Designing a minibinder against a Listeria Y-family polymerase little finger protein

The target was the DNA polymerase Y-family little finger domain-containing protein from Listeria.

Target sequence: MIRWPLFQLRLTLERDYHDPFEVAIVIREMAEEIAMRLRKHHVNTTVVHIGVRYSKYSIKSGFRHQLKIEATSSTKEIVTHFLTLFWKYYENEAVRQVEMNCGGIVKKIGLQLNIFENPIQTVNQEQLDVTIDKIRARYGFKSMMHASSLLTGSTGLTRSEMVGGHKG

Starting binder sequence: MKSLKEEAKEVYKILIENGEVPPTISVADDGIVLISVDKNGKKIEIIVVRKSEIDSAKPKIMKIFDSVDDEDKDNVKVLIVD

Predicted structure:
């Protein structure tokens, strides 16, 4: 078992989030950070895992699910997989904590092309991810965010105060 | 201390060094600089804003975000400098 804490984030929200679209923004921000870490360490993930804990006032406690995926370090693919799990299992309760982990880590040895995808579009997307990573390396991860993160509910400006098993 | 334009030129340099199609830089009123990259119909918008100006710039940033086609909204980024 190798270094799964490096590709894990756990965030206790400052309040109960009643709007699942605000939670989806948080999930995107967390997934972007994990994807950048995967690329920094030259690895791909084959397993995405999400855990959601609901409010203490909720009848339900939360859920945990994982999904086996094609090996990737693409931000777009990883965000999509985490959001798919969230929307599939979300039970209309207020959310208090989100935990995300990318597991099944494998060495990245080259760009993987899917026969159902345009090869040029796949290459362009990887170049964009690397470019964003370099901008973030120059200015700091928290200095760059998705525009929707300026909306209420974003944790992008406060992520340095997160509680959890985050390891560098 | 670098001006907003100088920060945008640093971003432009990173884009060119990584083989991006030459981006377009637009200086907008209200203290933002917009850097646009169009790669075979896939658009990335990078909005550079000073930290002290975020609140006053937010309406303009959201106007830019709202004007982008839904399939490209994931590629609208804000870079906060200072």
């Amino acid at each position: 078992m190798i270094r799964w804490p490096l590709f894990q984030l756990r965030l206790t929200l400052e309040r109960d989030y009643h709007d699942p679209f605000e939670v989806a923004i948080v999930i995107r921000e967390m997934a972007e950070e994990i994807a950048m870490r995967l690329r920094k360490h030259h690895v791909n993930t084959t397993v995405v895992h999400i855990g959601v804990r609901y409010s203490k006032y909720s009848i339900k406690s939360g859920f945990r699910h994982q999904l086996k995926i094609e090996a990737t370090s693409s931000t777009k693919e990883i965000v999509t997989h985490f959001l798919t799990l969230f929307w599939k299992y979300y039970e209309n309760e207020a959310v208090r904590q989100v935990e995300m982990n990318c597991g099944g880590i494998v060495k990245k040895i080259g760009l993987q092309l899917n026969i159902f995808e345009n090869p040029i579009q796949t290459v362009n997307q990887e170049q964009l991810d690397v470019t964003i990573d370099k901008i973030r390396a120059r200015y700091g991860f928290k200095s760059m965010m998705h525009a929707s993160s300026l909306l209420t509910g974003s944790t992008g400006l406060t992520r340095s105060e997160m509680v959890g098993g985050h390891k560098g | 201390m670098k001006s907003l334009k100088e920060e945008a030129k640093e971003v432009y340099k990173i884009l060119i060094e990584n083989g991006e199609v030459p981006p377009t830089i637009s200086v907008a009123d209200d203290g933002i600089v917009l850097i646009s990259v169009d790669k075979n119909g896939k658009k990335i918008e990078i909005i550079v804003v000073r930290k002290s100006e975020i609140d006053s710039a937010k309406p303009k940033i959201m106007k830019i975000f709202d004007s982008v086609d839904d399939e490209d909204k994931d590629n609208v980024k804000v870079l906060i400098v200072d």

Every structure and binding outcome described here came from prediction, and none was measured.

I54V, applied to the starting design, yielded a binder predicted to be equivalent to it. Position 54, in the binder's second helix, only grazed target L150 with either side chain, so the missing methyl group probably had little to contribute. The starting design remained the baseline.

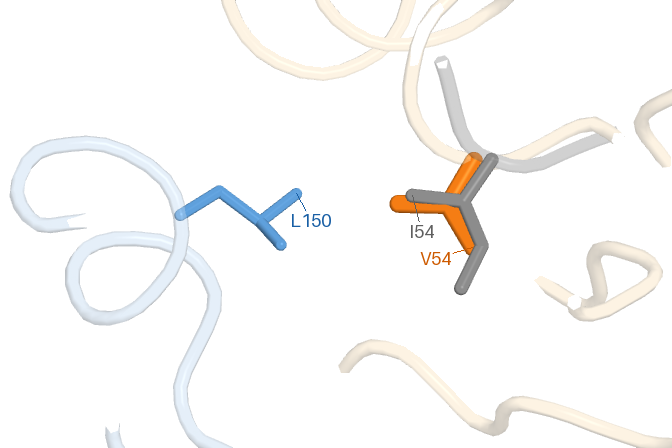
I54V beside target L150, with the old side chain in gray, the new one in orange and the target in blue. Each close-up shows one of several predicted models, with close polar atoms joined by dashes; the text follows the consensus of the predictions, so the two can differ.

With I61W included, the binder was expected to underperform the baseline. I61, also in the second helix, had rested against target L150, and tryptophan extended that contact to A147 and L151. Elsewhere, however, binder I80 lost its packing against target M145. The bulky ring may have disturbed the fit nearby, and its wider reach did not earn it a place.

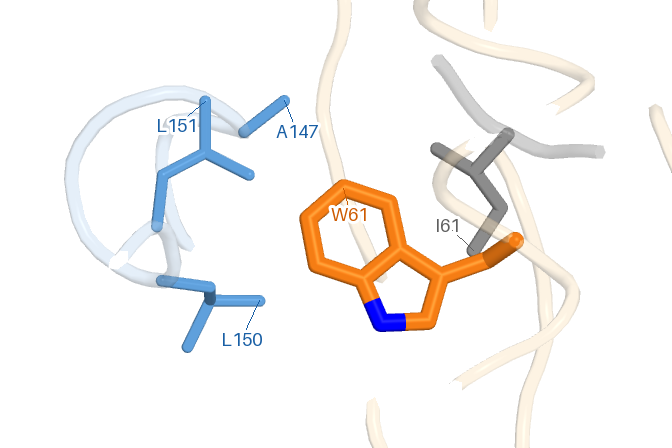
I61W with target A147, L150 and L151.

I46L+D74E+I80T likely made the binder neither tighter nor looser in the model. In the third strand, L46 still brushed target I135 but no longer M144. The loop residue at 74 moved its salt bridge from target R28 to K76. In the fourth strand, T80 kept the backbone hydrogen bond to target S143 and traded packing against M145 for another hydrogen bond to the S143 backbone. These exchanges may have been individually minor or may have cancelled, and none was kept.

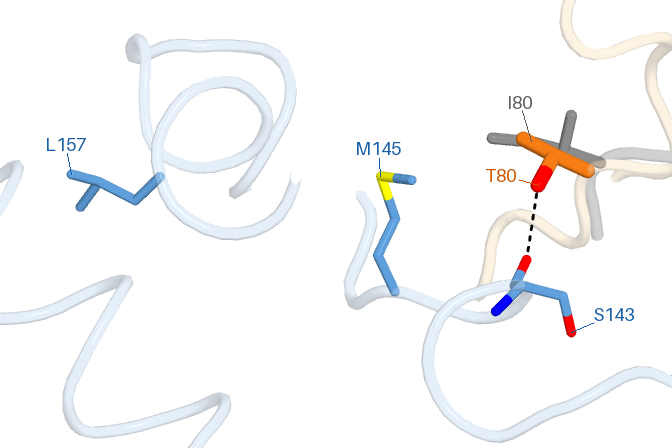
I80T with target S143, M145 and L157.

L79Y yielded a far looser predicted binder. L79, in the fourth strand, had nestled among target I135, Y139, S143 and M144. With tyrosine there, the binder could no longer be placed reliably on the target. A large, rigid ring with a polar tip presumably did not fit this mostly hydrophobic site, and leucine stayed.

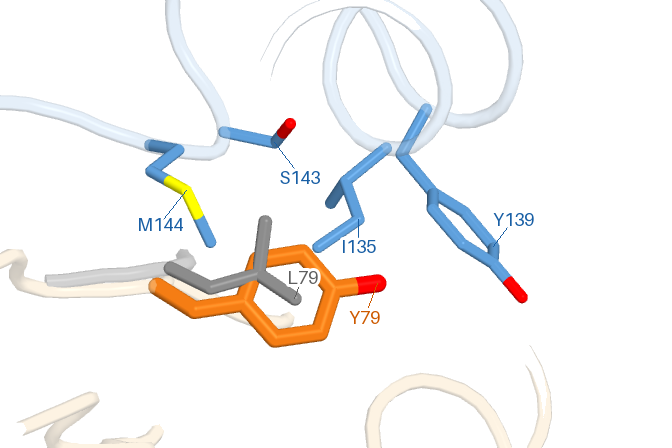
L79Y with target I135, Y139, S143 and M144.

With I44V in place, the binder was predicted to track the baseline closely. This third-strand position lay against target L128 before and after, suggesting that a slightly smaller hydrophobic group could do the same job. The baseline was unchanged.

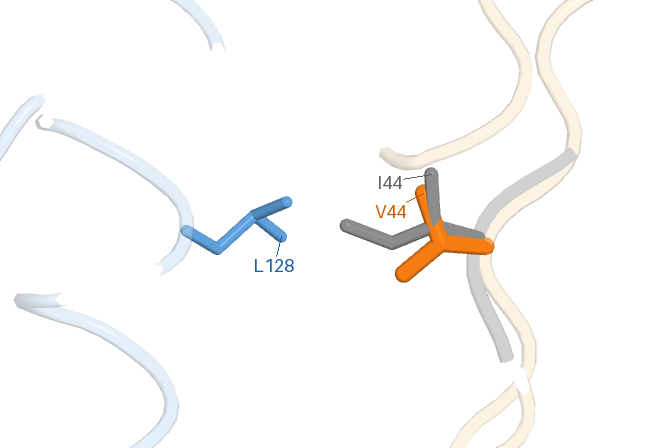
I44V beside target L128.

L79G likely made the binder far looser, according to the prediction. Glycine removed the side chain that had reached target I135, Y139, S143 and M144, and again no trustworthy arrangement of the complex emerged. Glycine also tends to destabilize strands. Together with the tyrosine result, this suggested a site that had to be filled, and by a side chain of the right size.

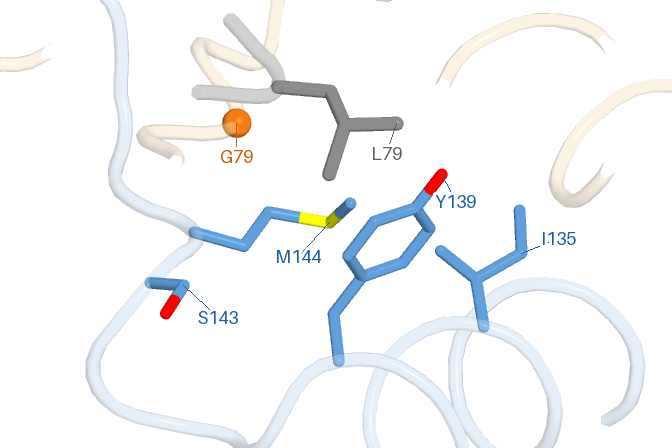
L79G with target I135, Y139, S143 and M144.

K77F, applied to the baseline, yielded a binder predicted to be tighter. K77, in the fourth strand, had formed a salt bridge with target E32 and leaned on M144. Phenylalanine gave up the salt bridge and lay against I132, M144 and H146, while binder D74 gained a backbone hydrogen bond to H146. Covering this largely nonpolar patch was apparently worth more than the charge pair, which would have had to compete with water. This variant became the baseline.

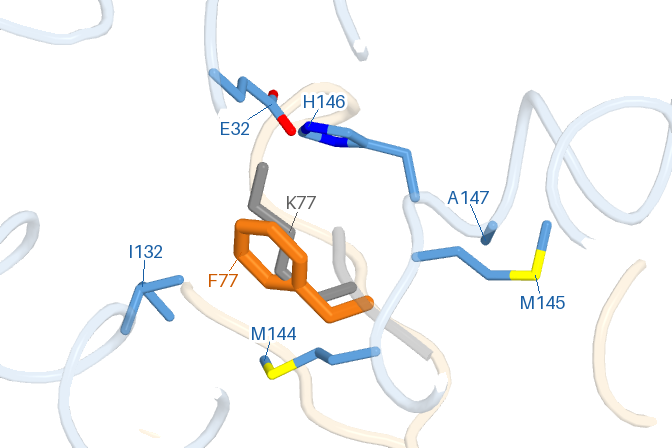
K77F with target E32, I132, M144, M145, H146 and A147.

Carrying N18Q+E20M+M62K, the binder was expected to stay level with the new baseline. At the end of the first helix, Q18 still touched target T131 and K134, but lost the hydrogen bond to K134 and made a backbone one to Q127. In the following loop, M20 exchanged a hydrogen bond to target T131 for packing against Q127. In the second helix, K62 met target L151 as methionine had, presumably through its aliphatic stem. The set was not kept.

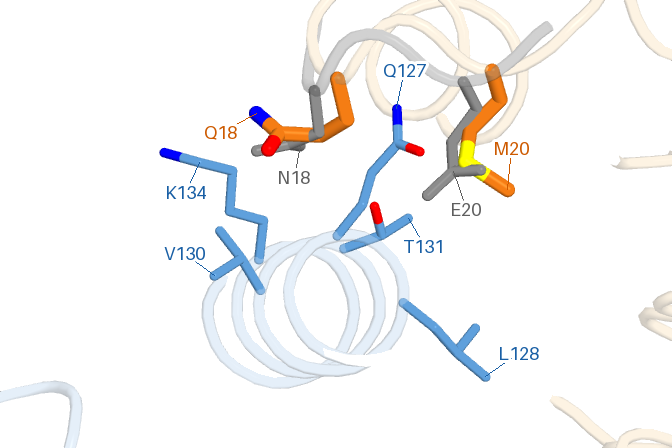
N18Q and E20M with target Q127, L128, V130, T131 and K134.

E7R+I44G+M62Q likely left the binder far looser in the model. In the first helix, R7 retained the backbone hydrogen bond to target Y139 but lost the additional one that glutamate had made. G44 no longer reached target L128, and binder I46 lost contact with M144, whereas Q62 still met L151. Stripping a hydrophobic side chain from a strand was a plausible cause, as was placing a positive charge near target R138, but the variant could not separate them. The baseline stood.

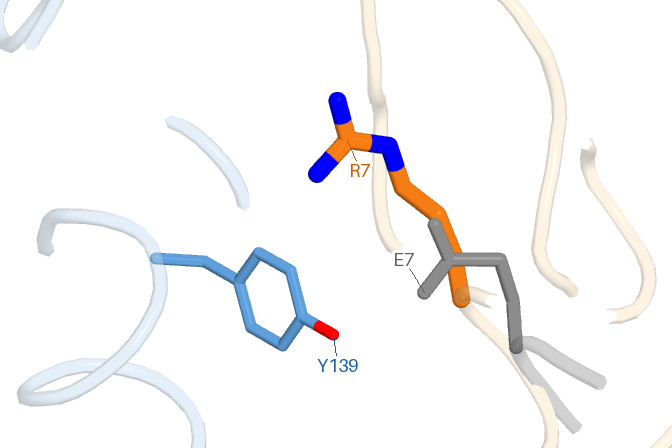
E7R beside target Y139.

F77N yielded a looser predicted binder. Of phenylalanine's partners on the target, I132, M144 and H146, asparagine reached only M144, and binder L79 lost its own contact with M144. A short polar side chain seemed unable to cover the patch, so F77 was retained.

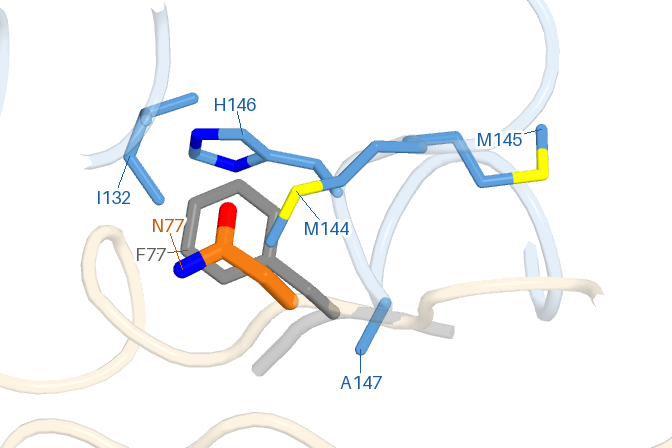
F77N with target I132, M144, M145, H146 and A147.

With K60Q included, the binder was predicted to match the baseline. Neither side chain at this second-helix position engaged the target consistently, which probably explained why removing the charge made no appreciable difference. It was not adopted.

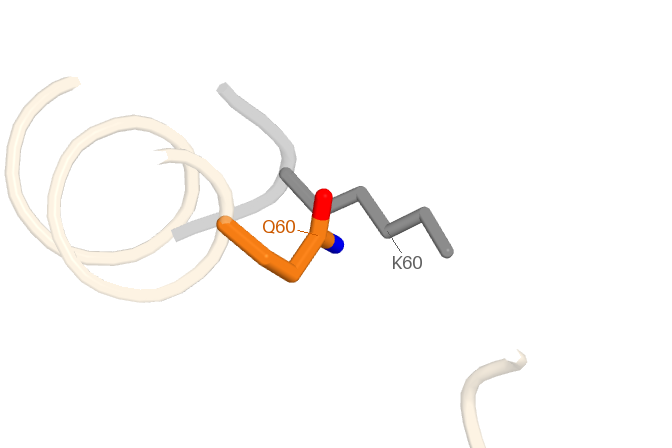
K60Q, with no target residue near enough to be drawn.

E7F+E10D+V78W likely made the binder looser than the baseline, as modelled. F7 rested against target Y139 but gave up the hydrogen bonds to it. Shortening E10, also in the first helix, reduced a salt bridge with target R138 to glancing contact with R138 and Y139. In the fourth strand, W78 kept its backbone pairing with target M145 and its contact with L150, but packed against M145 in place of A147. Lost polar contacts, crowding by tryptophan or both could have been responsible, and the set was dropped.

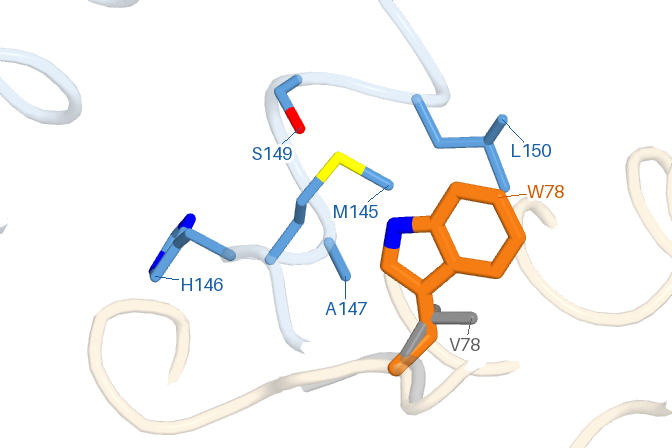
V78W with target M145, H146, A147, S149 and L150.

I54V, applied this time to the baseline carrying F77, yielded a binder of equivalent predicted strength. Position 54 now sat more firmly against target L150, but valine maintained that contact, again suggesting that the extra methyl group was dispensable. I54 stayed.

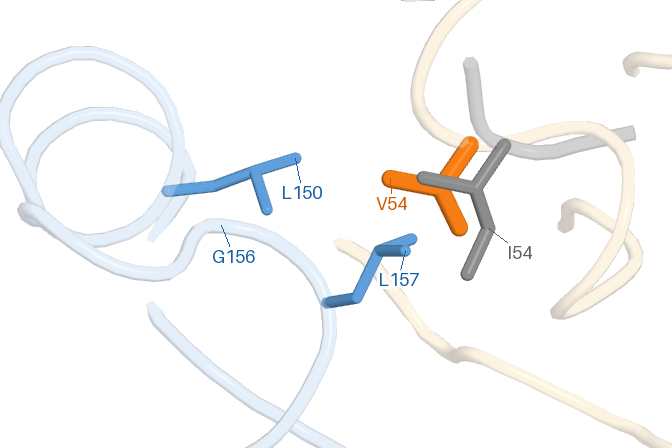
I54V with target L150, G156 and L157.

With N18D+P59S+M62K present, the binder was expected to perform much like the baseline. N18 had packed against target T131 and K134 and hydrogen-bonded to the latter. Aspartate instead formed a salt bridge with K134 and a hydrogen bond to T131, and binder E17 also paired with K134, while binder E20 lost its bond to T131. Position 59, in the second helix, stayed clear of the target, and K62 again touched L151. The new charge pairs came with no net gain, and the baseline held.

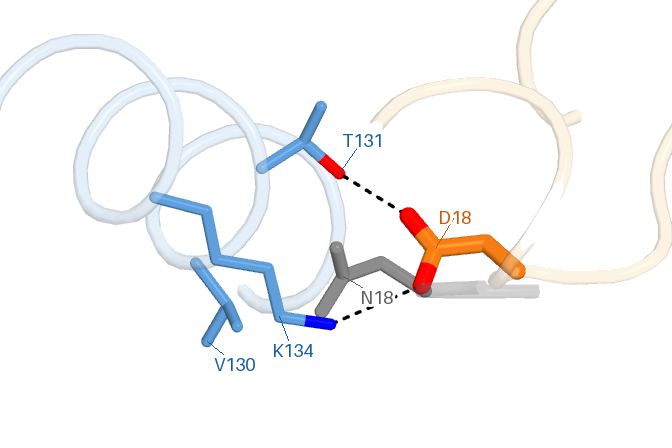
N18D with target V130, T131 and K134.

L79M likely made the binder looser in the prediction, though less severely than tyrosine or glycine had. Methionine kept contact with target Y139 and M144 but lost I135 and S143. The neighboring hold on Y139 also loosened, as binder E7 lost its backbone hydrogen bond and V81 its packing. Hydrophobicity alone thus seemed insufficient, and leucine's branched shape appeared to fill the site best. L79 was retained.

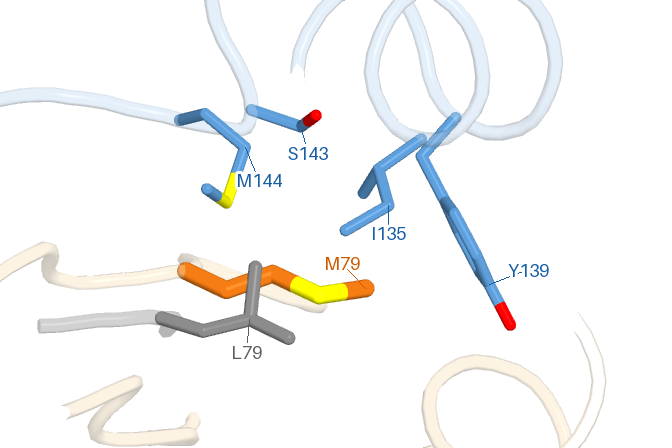
L79M with target I135, Y139, S143 and M144.

P22E+K39N+I44L yielded a tighter predicted binder. Loop position 22 had no lasting contact with the target before or after. In the second strand, K39 had touched target N124 and hydrogen-bonded to Q127, whereas N39 lay against V123. L44 met target L128 as isoleucine had. These modest changes did not clearly explain the gain, and no substitution could be credited alone. All three were carried into the new baseline.

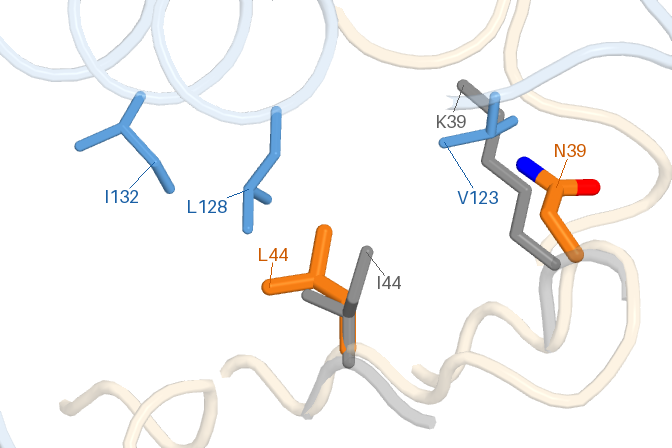
K39N and I44L with target V123, L128 and I132, the old binder laid onto the new pose.

With E20M included, the binder was predicted to keep pace with that baseline. Methionine replaced the hydrogen bond to target T131 with packing across Q127, L128 and T131. Binder N18 also lost a hydrogen bond to T131, while N39 gained one to Q127 and E10 formed a salt bridge with R138. The gains and losses appeared to balance, and E20 stayed.

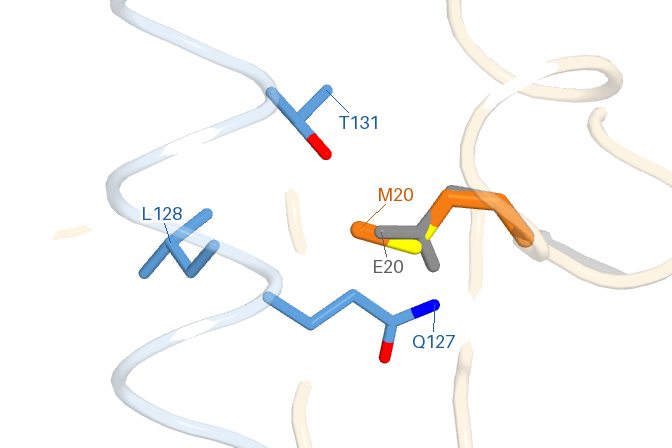
E20M with target Q127, L128 and T131, the old binder laid onto the new pose.

F77M likely left the binder neither tighter nor looser in the model. Methionine kept contact with target M144 and H146 and reached M145 in place of I132. Set beside lysine and asparagine, this suggested that the position needed a sizeable nonpolar side chain, with neither an aromatic ring nor contact with I132 essential. F77 was kept.

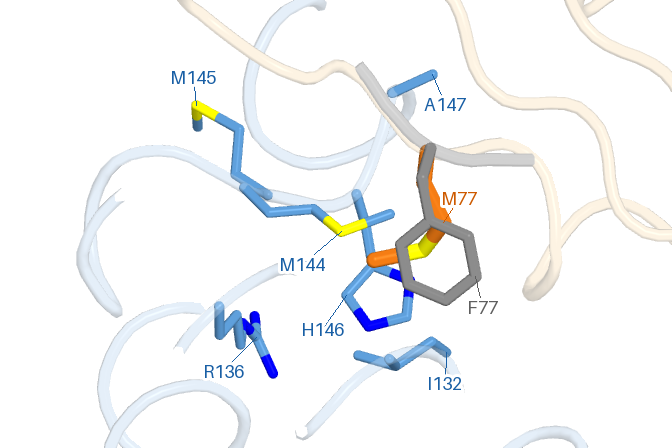
F77M with target I132, R136, M144, M145, H146 and A147.

The best design overall carried P22E+K39N+I44L+K77F. It was predicted to bind far better than the starting design, and its interface was modelled with confidence.

Final binder sequence: MKSLKEEAKEVYKILIENGEVEPTISVADDGIVLISVDNNGKKLEIIVVRKSEIDSAKPKIMKIFDSVDDEDKDNVFVLIVD

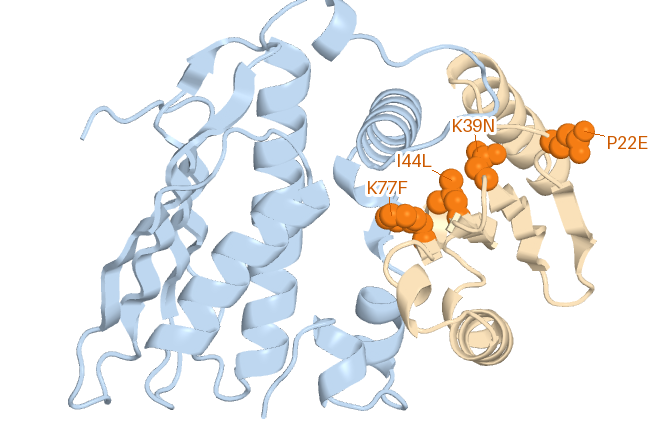
The whole final complex, with the target in pale blue, the binder in pale orange and the side chains that differ from the start as orange spheres.

The predictions favored a binder whose fourth strand paired with the target's backbone, with V76, V78 and I80 hydrogen-bonded to target A147, M145 and S143 respectively. The clearest side-chain preferences lay on that strand. Position 79 did best with leucine among target I135, Y139, S143 and M144, and tyrosine, glycine and methionine were all unfavorable there. Position 77 did best with a large nonpolar residue, phenylalanine or methionine, over target M144 and H146. Both a short polar residue and a lysine paired with target E32 fared worse than phenylalanine.

Around that strand, the predictions favored moderately sized hydrophobic residues, with I61 against the target's L150 and L151 patch and an aliphatic residue at 44 against L128. Tryptophan at 61 was unfavorable. Glycine at 44, tryptophan at 78, aspartate at 10 and replacements of E7, the partner of target Y139, appeared only in losing combinations, so they warranted caution without being individually implicated. Likewise, E22, N39 and L44 were supported only as a set. Positions 18, 20, 54, 59, 60 and 62 accepted substitutions, some only tested in combination, with little change in predicted binding, and extra contacts there brought no evident benefit.